# Fitting a Minibinder to a MarR-Type Helix-Turn-Helix Protein

A protein surface that mixes greasy side chains, charges and exposed backbone poses a chemical problem: a partner must cover the nonpolar patches without leaving polar groups stripped of water and unpaired. The site considered here, on an HTH marR-type domain-containing protein from Thermofilaceae, has all of these features, and its partner is a helical minibinder of 71 residues. All structures and binding effects below are computed, and would need confirmation at the bench.

Target sequence: MDEYTRELRSREDKGSRLQLDILRALVVFGGSLWLSEVPSAIERLYLGRLPALQLDTESVERAVSSLAAKGLVKAEERIRATEREGGERDRLIILADEKVRVSLTSDEVINEYYLSLSSELNTLRKS

Starting binder sequence: MKIKEFAKRIFKEQGKYNPKFRENFEEFLEESDPGSEEALIELLEIYIEDEGVSDEMKELYRYLLEELKEQ

Computed backbone of the complex, before any changes:
Amino acid sequence: MDEYTRELRSREDKGSRLQLDILRALVVFGGSLWLSEVPSAIERLYLGRLPALQLDTESVERAVSSLAAKGLVKAEERIRATEREGGERDRLIILADEKVRVSLTSDEVINEYYLSLSSELNTLRKS
Amino acid sequence: MKIKEFAKRIFKEQGKYNPKFRENFEEFLEESDPGSEEALIELLEIYIEDEGVSDEMKELYRYLLEELKEQ
């Protein structure tokens, strides 16, 4: 069990919550995220229930730096594919400690996301 | 019909945030008929084996694979 992830879950401040939500999004979206897409990934994770606030670029960068200092993520400068020819510069955030997935196995936010997908799929089958 | 559209939406969402999945989805659109059941099955099989995909998402992908094969 990852100790720092457990600590984040026990804290109530917005910086800890953002760090936790980044880890949640990394787990749900395959282990990596573009830095520029972190706010929209968190919004998608919460199924649109989260108000679009407190997710500015500086806050995201600070949260990523804190996670990297603890060894839970890595950040790499890369060129992302976009509609523009040649792509755009961005940073790729990569989950670096697989124990995070174990720590978040029973996470309520992640489980609600999975249940939403499963529920939608069940509805489509019955139609 | 609706299962195909659900699968495509999930692939597009995963690809928006994750470059490996975006690359796979874009290659899928360029080289195959994106409406074909066979092409969607091939993409699902790639994701089911991917190390970065959580066990819960793999279970969802296996379920989708089963549904598409039954059509």
């Amino acid at each position: 069990m990852d100790e720092y992830t457990r600590e984040l879950r026990s804290r109530e401040d917005k910086g800890s919550r953002l760090q936790l939500d980044i880890l949640r999004a990394l787990v749900v979206f395959g282990g990596s995220l573009w830095l520029s897409e972190v706010p929209s990934a968190i919004e998608r994770l919460y199924l649109g229930r989260l108000p679009a606030l407190q997710l500015d670029t500086e806050s995201v960068e600070r949260a990523v730096s804190s996670l990297a200092a603890k060894g839970l993520v890595k950040a790499e400068e890369r060129i992302r594919a976009t509609e523009r020819e040649g792509g755009e510069r961005d940073r790729l955030i990569i989950l670096a400690d697989e124990k995070v997935r174990v720590s978040l196995t029973s996470d309520e936010v992640i489980n609600e996301y999975y249940l939403s997908l499963s529920s939608e799929l069940n509805t489509l089958r019955k139609s | 019909m609706k299962i195909k559209e659900f699968a495509k939406r999930i692939f597009k969402e995963q690809g928006k945030y994750n470059p490996k999945f975006r690359e796979n989805f874009e290659e899928f659109l360029e080289e195959s008929d994106p409406g074909s059941e066979e092409a969607l099955i091939e993409l699902l099989e790639i994701y089911i084996e991917d190390e970065g995909v959580s066990d819960e998402m793999k279970e969802l992908y296996r379920y989708l694979l089963e549904e598409l094969k039954e059509q």

In the starting model, the binder's first and fourth helices lie against a target helix bearing Y114, L117, L121 and L124. Binder Y17, at the end of helix 1, sits among target F29, L33, E37, S40, A41 and R44, while binder N18 and F21 meet the target loop around G30. Each candidate is made from the current lead and compared with it. Substitutions always refer to the binder.

## E13→Y + Y63→W

Our model estimates that E13→Y + Y63→W greatly diminishes binding. In the lead, E13 of helix 1 forms a salt bridge with target R44, and Y63 of helix 4 lies against target L121 and R125, hydrogen bonding to the latter. The candidate cannot be placed reliably on the target. Losing a charge pair or accommodating a larger ring could each be responsible. The starting design remains the lead.

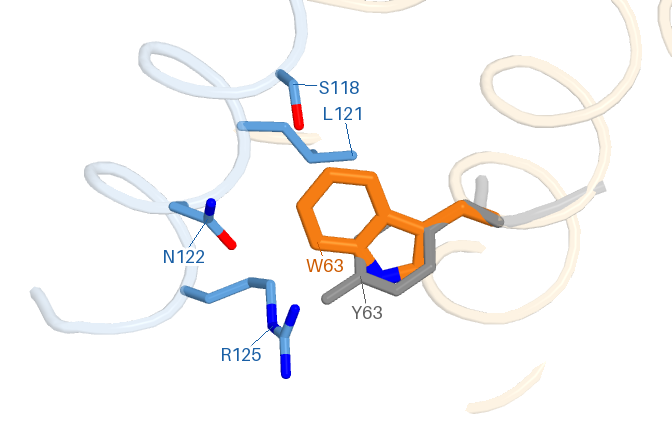
Y63→W near target L121, N122 and R125, with the old side chain in gray, the new one in orange and target residues in blue. In every panel, a dashed line is a polar contact in that particular model; the text goes by what most predictions agree on, which may be fewer bonds.

## D33→E + Y63→F

When D33→E + Y63→F is applied, predicted binding stays about the same. Binder position 33, in a loop, has no lasting contact with the target as either acid. F63 still rests against target L121 and R125 but lacks the hydroxyl, and the hydrogen bond disappears. That bond therefore seems to contribute little. Neither substitution is kept.

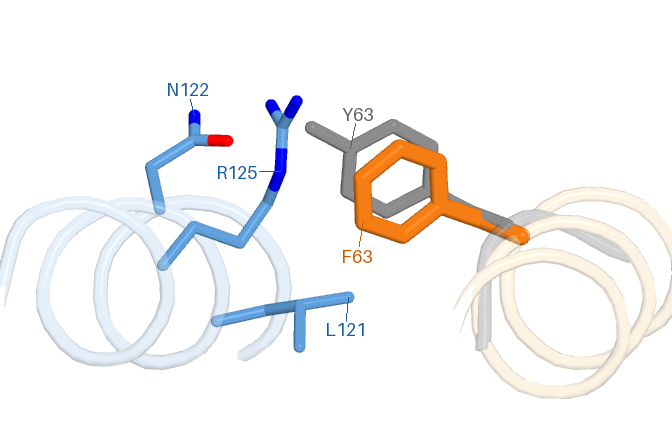
Y63→F beside target L121, N122 and R125.

## N18→R + F21→I

Given N18→R + F21→I, the model expects much weaker binding. N18, in the loop after helix 1, hydrogen bonds to the backbone of target F29 and G30 and to target S32, while F21 of helix 2 covers G30. No dependable complex emerges for the candidate. A short amide suits close approach to a backbone, and a flat ring can lie over a glycine, so long arginine and branched isoleucine may both fit badly. The lead stands.

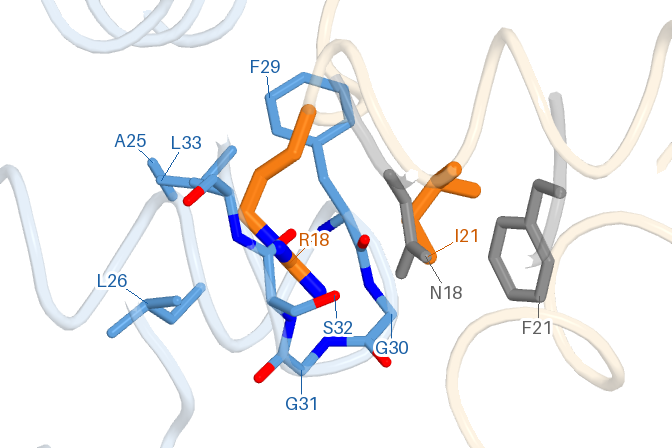
N18→R + F21→I laid onto the earlier design's pose, near target F29, G30, G31 and S32.

## N18→F + S54→R

The binder bearing N18→F + S54→R is predicted to fall far short of the current lead. Its position on the target is too uncertain to assign contacts. Phenylalanine cannot supply the side-chain hydrogen bonds of N18, and arginine replaces a small loop serine that bonds to target Y114. It may also bring positive charge close to target R101. Their separate effects are unknown, and both are discarded.

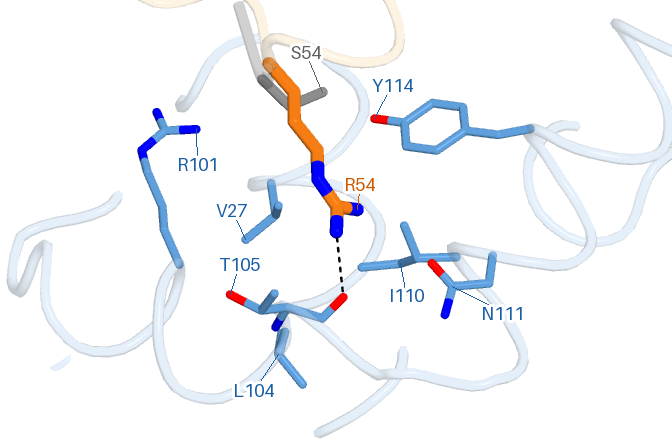
S54→R among target V27, R101, N111 and Y114.

## G52→N + E56→R

If G52→N + E56→R goes ahead, the current lead is expected to be outperformed. In helix 4, R56 keeps the contact that E56 makes with target Y114 and adds a hydrogen bond to target N111, plausibly through its longer reach. Loop residue 52 gives up a backbone hydrogen bond to target R101, and the asparagine only grazes R101 and G30.

Elsewhere, binder Y17 gains a hydrogen bond to the backbone of target S40, and binder N18 loses its bond to S32. The arginine is an attractive explanation, but it is not tested alone. This candidate becomes the lead.

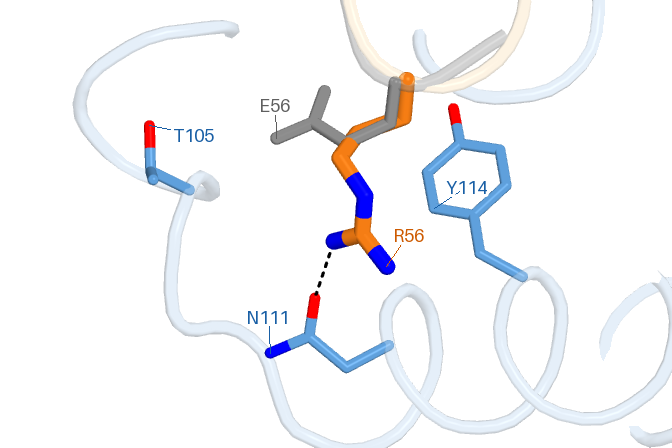
E56→R beside target T105, N111 and Y114.

## N52→D + Y63→G

The model estimates that N52→D + Y63→G boosts binding. D52 settles against target G30, and its negative charge may suit the neighborhood of target R101, although no salt bridge appears. Glycine removes the ring that lay against target L121, but its backbone hydrogen bonds to target R125, and binder E66 gains a salt bridge with that arginine.

Glycine usually destabilizes a helix, so this result is unusual. Removing the ring may let R125 approach helix 4 more closely. Both substitutions are carried forward.

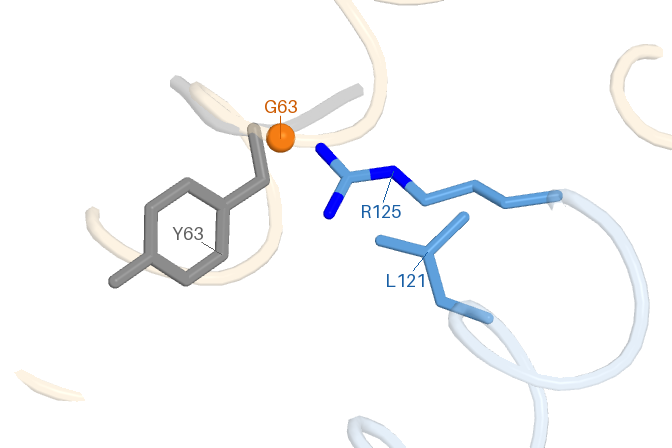
Y63→G opposite target L121 and R125.

## F21→Q + M57→N

With F21→Q + M57→N applied, predicted binding weakens sharply. F21 covers target G30, and M57 of helix 4 lies against the stretch of target helix around Y114. The candidate has no trustworthy bound arrangement. Both substitutions put an amide where a nonpolar side chain sat, probably sacrificing hydrophobic contact and perhaps loosening the binder's own fold. The lead is unchanged.

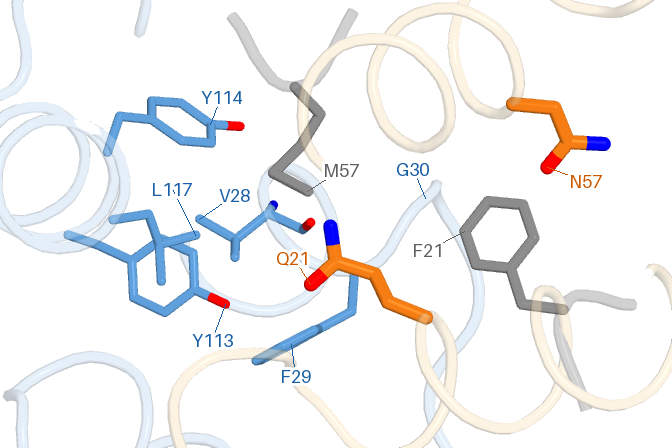
F21→Q + M57→N laid onto the earlier design's pose, near target F29, G30, Y114 and L117.

## K8→L + K16→R + Y17→F + E67→A

Given K8→L + K16→R + Y17→F + E67→A, the model expects improved binding. In helix 1, position 8 stays clear of the target, and R16 preserves the lysine's salt bridge with target E37 and hydrogen bond to S40. F17 occupies the tyrosine's pocket and also touches target R44, though the backbone hydrogen bond to target W34 is lost. In helix 4, A67 still touches target R125 but cannot pair with its charge, and binder E70 takes up a salt bridge there.

The contacts single out no cause. Leucine and alanine both favor helices, so part of the gain could arise within the binder. All four substitutions enter the new lead.

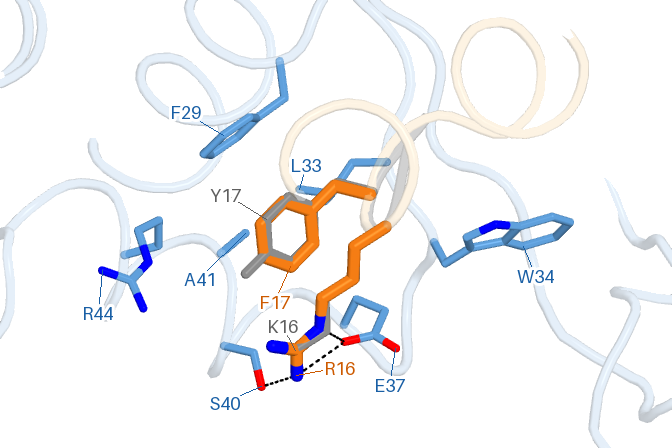
K16→R + Y17→F among target F29, L33, W34, E37, S40, A41 and R44.

## R16→I + F17→I + N18→H + R22→I

The binder bearing R16→I + F17→I + N18→H + R22→I is predicted to perform far below the current lead. The model finds no convincing way to dock it. I16 cannot pair with target E37, I17 lacks the broad ring that fills the pocket, and H18 alters the side chain that bonds to the target loop. Replacing R22 in helix 2 removes a positive charge near target R80, but any relief is evidently insufficient. None is retained.

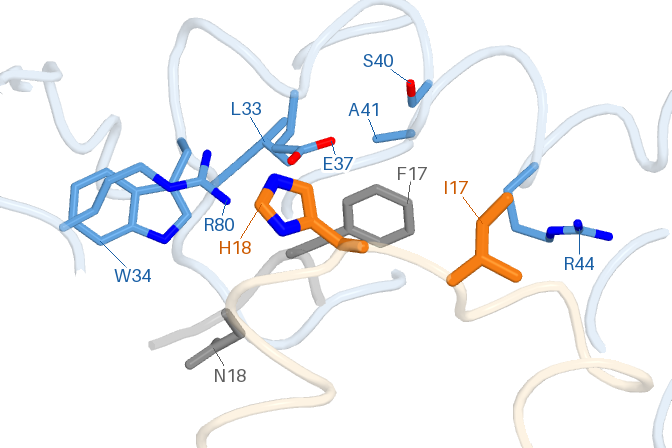
F17→I + N18→H laid onto the earlier design's pose, near target L33, W34, E37, S40 and R44.

## F25→Y + D52→N

If F25→Y + D52→N is adopted, the current lead is expected to remain the better binder. Position 25 in helix 2 makes no persistent target contact with either ring, so any effect of the added hydroxyl is probably indirect. N52 loses the aspartate's charge and its closer fit to target G30, only brushing G30 and R101. Either change could account for the decline, and both are set aside.

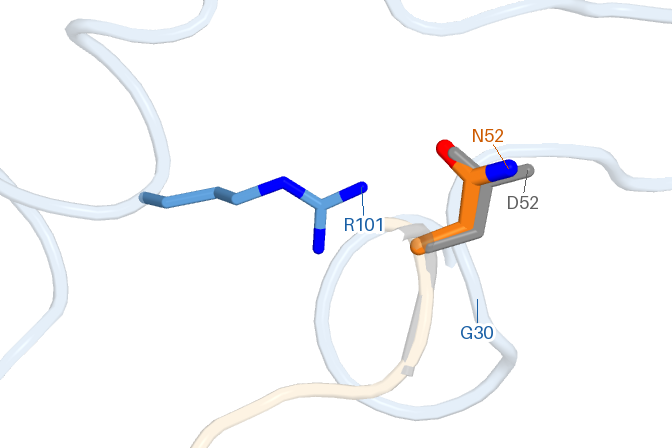
D52→N near target G30 and R101.

## E13→Y + N18→H

Our model estimates that E13→Y + N18→H greatly reduces binding. Here the complex can still be examined. Y13 lies against target R44 but loses the salt bridge, along with the hydrogen bond that E13 makes to target Y113 in this lead. H18 touches target G30 and S32 and bonds to the G30 backbone, but no longer to that of F29.

Both side chains stay in contact while losing polar partners, which suggests that occupying these sites is not enough. The lead is retained.

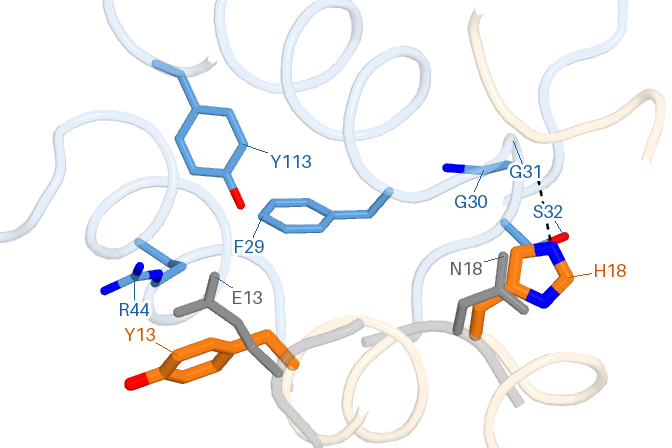
E13→Y + N18→H with target F29, G30, S32, R44 and Y113.

## D52→N + L64→V

When D52→N + L64→V is applied, binding should remain about the same, according to the model. N52 again makes only glancing contact with target G30 and R101, while the smaller V64 in helix 4 still reaches target L121. Since D52→N is tolerated here, F25→Y becomes the likelier cause of the earlier decline, unless valine is compensating. The lead does not change.

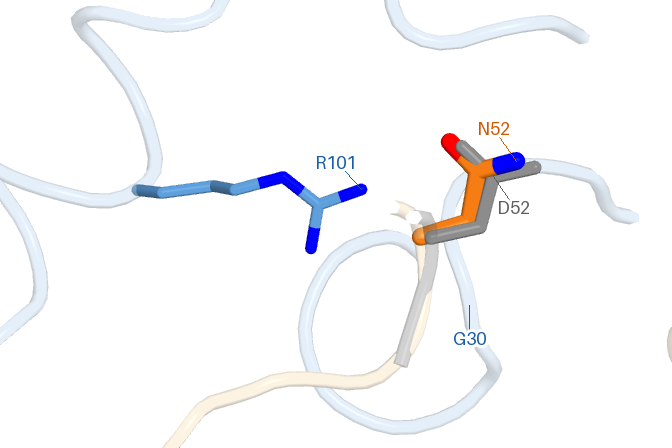
D52→N alongside target G30 and R101.

## S54→A + M57→L

Given S54→A + M57→L, the model expects essentially unaltered binding. A54 loses the hydrogen bond to target Y114 and only skims Y114 and V27. L57 maintains the methionine's contact with Y114, and binder Q14 gains a hydrogen bond to the backbone of target V28. A small residue at 54 and a nonpolar one at 57 appear sufficient, but the pair is not carried forward.

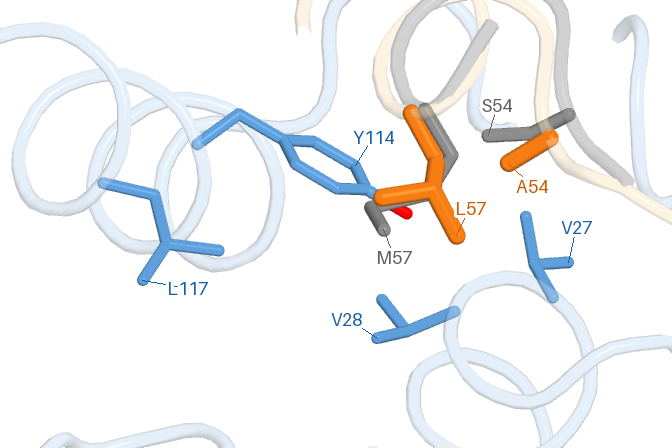
S54→A + M57→L near target V27, V28, Y114 and L117.

## K2→A + R56→K

The binder bearing K2→A + R56→K is predicted to perform like the current lead. At the start of helix 1, alanine retains little of the lysine's contact with target L124. K56 stays against target Y114 but loses the hydrogen bond to N111. This cautions against crediting that bond with the earlier gain from G52→N + E56→R. The lead keeps K2 and R56.

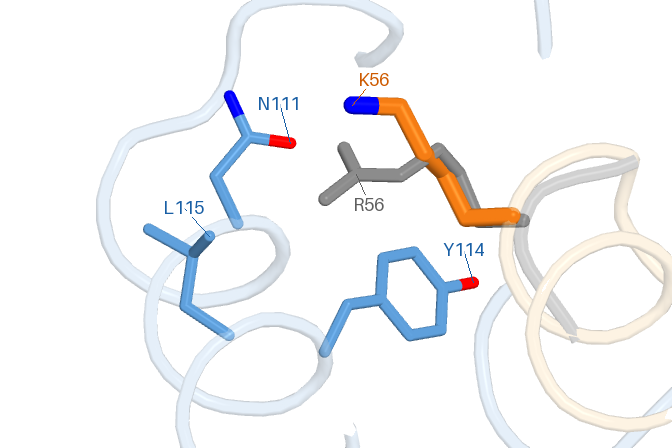
R56→K beside target N111, Y114 and L115.

## S54→A + R56→Q

If S54→A + R56→Q goes ahead, the current lead is expected to be matched. A54 again forfeits its hydrogen bond to target Y114. Neutral Q56 both lies against Y114 and bonds to target N111, so positive charge seems unnecessary at this position. Arginine, lysine and glutamine all offer a flexible chain without the original negative charge. The lead stays in place.

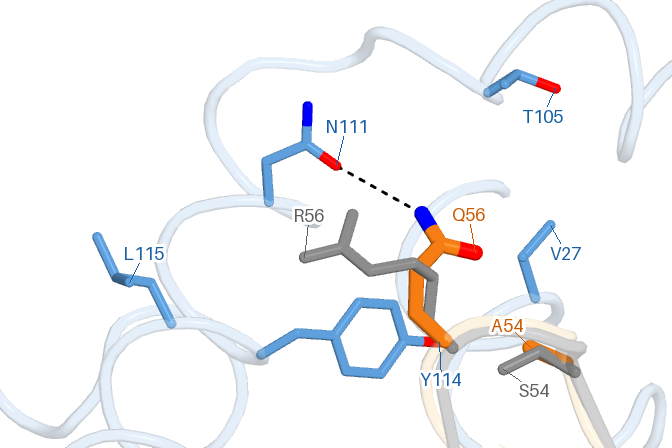
S54→A + R56→Q near target V27, N111 and Y114.

## F17→Y + E66→D

The model estimates that F17→Y + E66→D leaves binding about where it was. Y17 regains hydrogen bonds to the backbone of target W34 and S40 but loses contact with R44. The shorter D66 scarcely reaches target R125, and its salt bridge is lost. Either aromatic ring appears to suit the pocket, although a gain at one site could mask a loss at the other. Neither substitution is adopted.

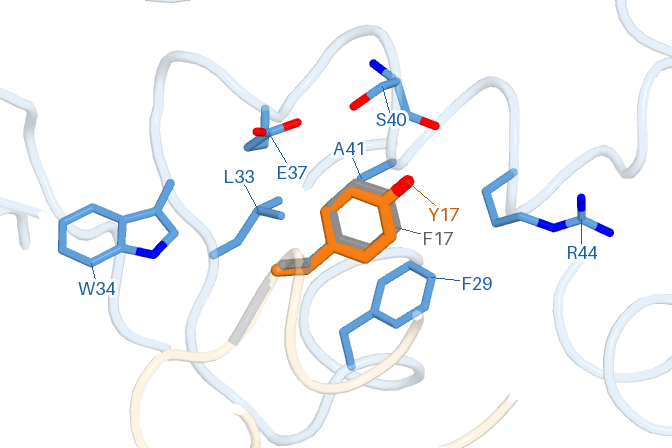
F17→Y among target F29, L33, W34, E37, S40, A41 and R44.

## I3→P + F21→A + M57→T + E66→D

When I3→P + F21→A + M57→T + E66→D is applied, predicted binding drops steeply. P3 in helix 1 largely withdraws from target L124, A21 no longer covers G30, T57 trades nonpolar contact with Y114 for a hydrogen bond, and D66 loses the salt bridge with R125. Binder K2 also loses contact with target L124, binder L60 with L121, and binder E13 its bond to Y113.

These scattered losses suggest that the whole interface has loosened. E66→D is tolerated in the previous candidate, which directs suspicion toward the other substitutions. The lead is kept.

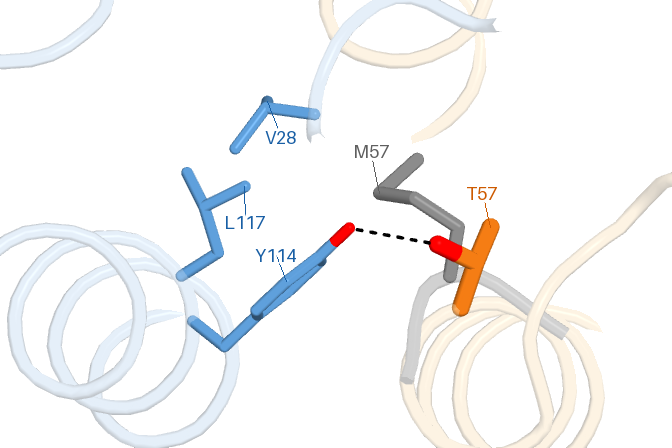
M57→T near target V28, Y114 and L117.

## The resulting design

The best design is the lead established by K8→L + K16→R + Y17→F + E67→A. It also carries G52→D, E56→R and Y63→G relative to the start. It is predicted to bind far better than the starting design, and its interface is modelled with confidence.

Final binder sequence: MKIKEFALRIFKEQGRFNPKFRENFEEFLEESDPGSEEALIELLEIYIEDEDVSDRMKELYRGLLEALKEQ

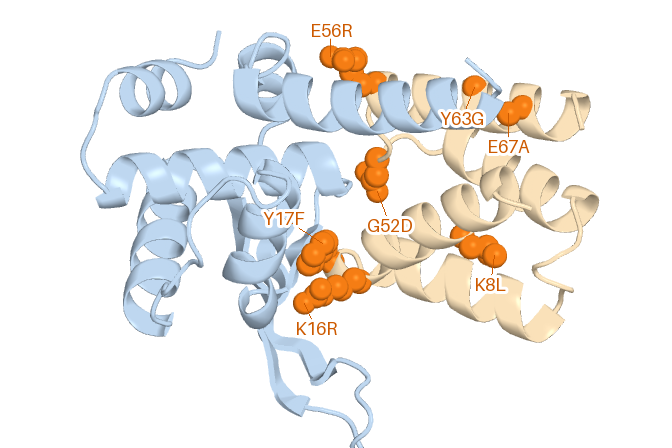
The whole final complex, with the target in pale blue, the binder in pale orange and side chains that differ from the start as orange spheres.

## What this target asks of a binder

The predictions favor an aromatic ring at binder position 17, either phenylalanine or tyrosine, in the pocket lined by target F29, L33 and A41. Around it they favor glutamate at 13 for target R44 and Y113, a basic residue at 16 for E37, asparagine at 18 for the backbone of F29 and G30, and phenylalanine at 21 over G30. Every candidate that replaces E13, N18 or F21 is predicted to bind far worse, although each also carries other substitutions.

Along the target's helix, the modelled interface relies on nonpolar binder residues I3, F6, I10, L60 and L64 to cover L117, L121 and L124, and on methionine or leucine at 57 against Y114. The predictions accept serine or alanine at 54 and arginine, lysine or glutamine at 56. Position 63 needs no ring, and the best design meets target R125 with glutamates at 66 and 70.

The changes to avoid, on these predictions, are bulky replacements at 18, loss of the charge at 13, loss of the ring at 17 or 21, and short polar side chains at 57.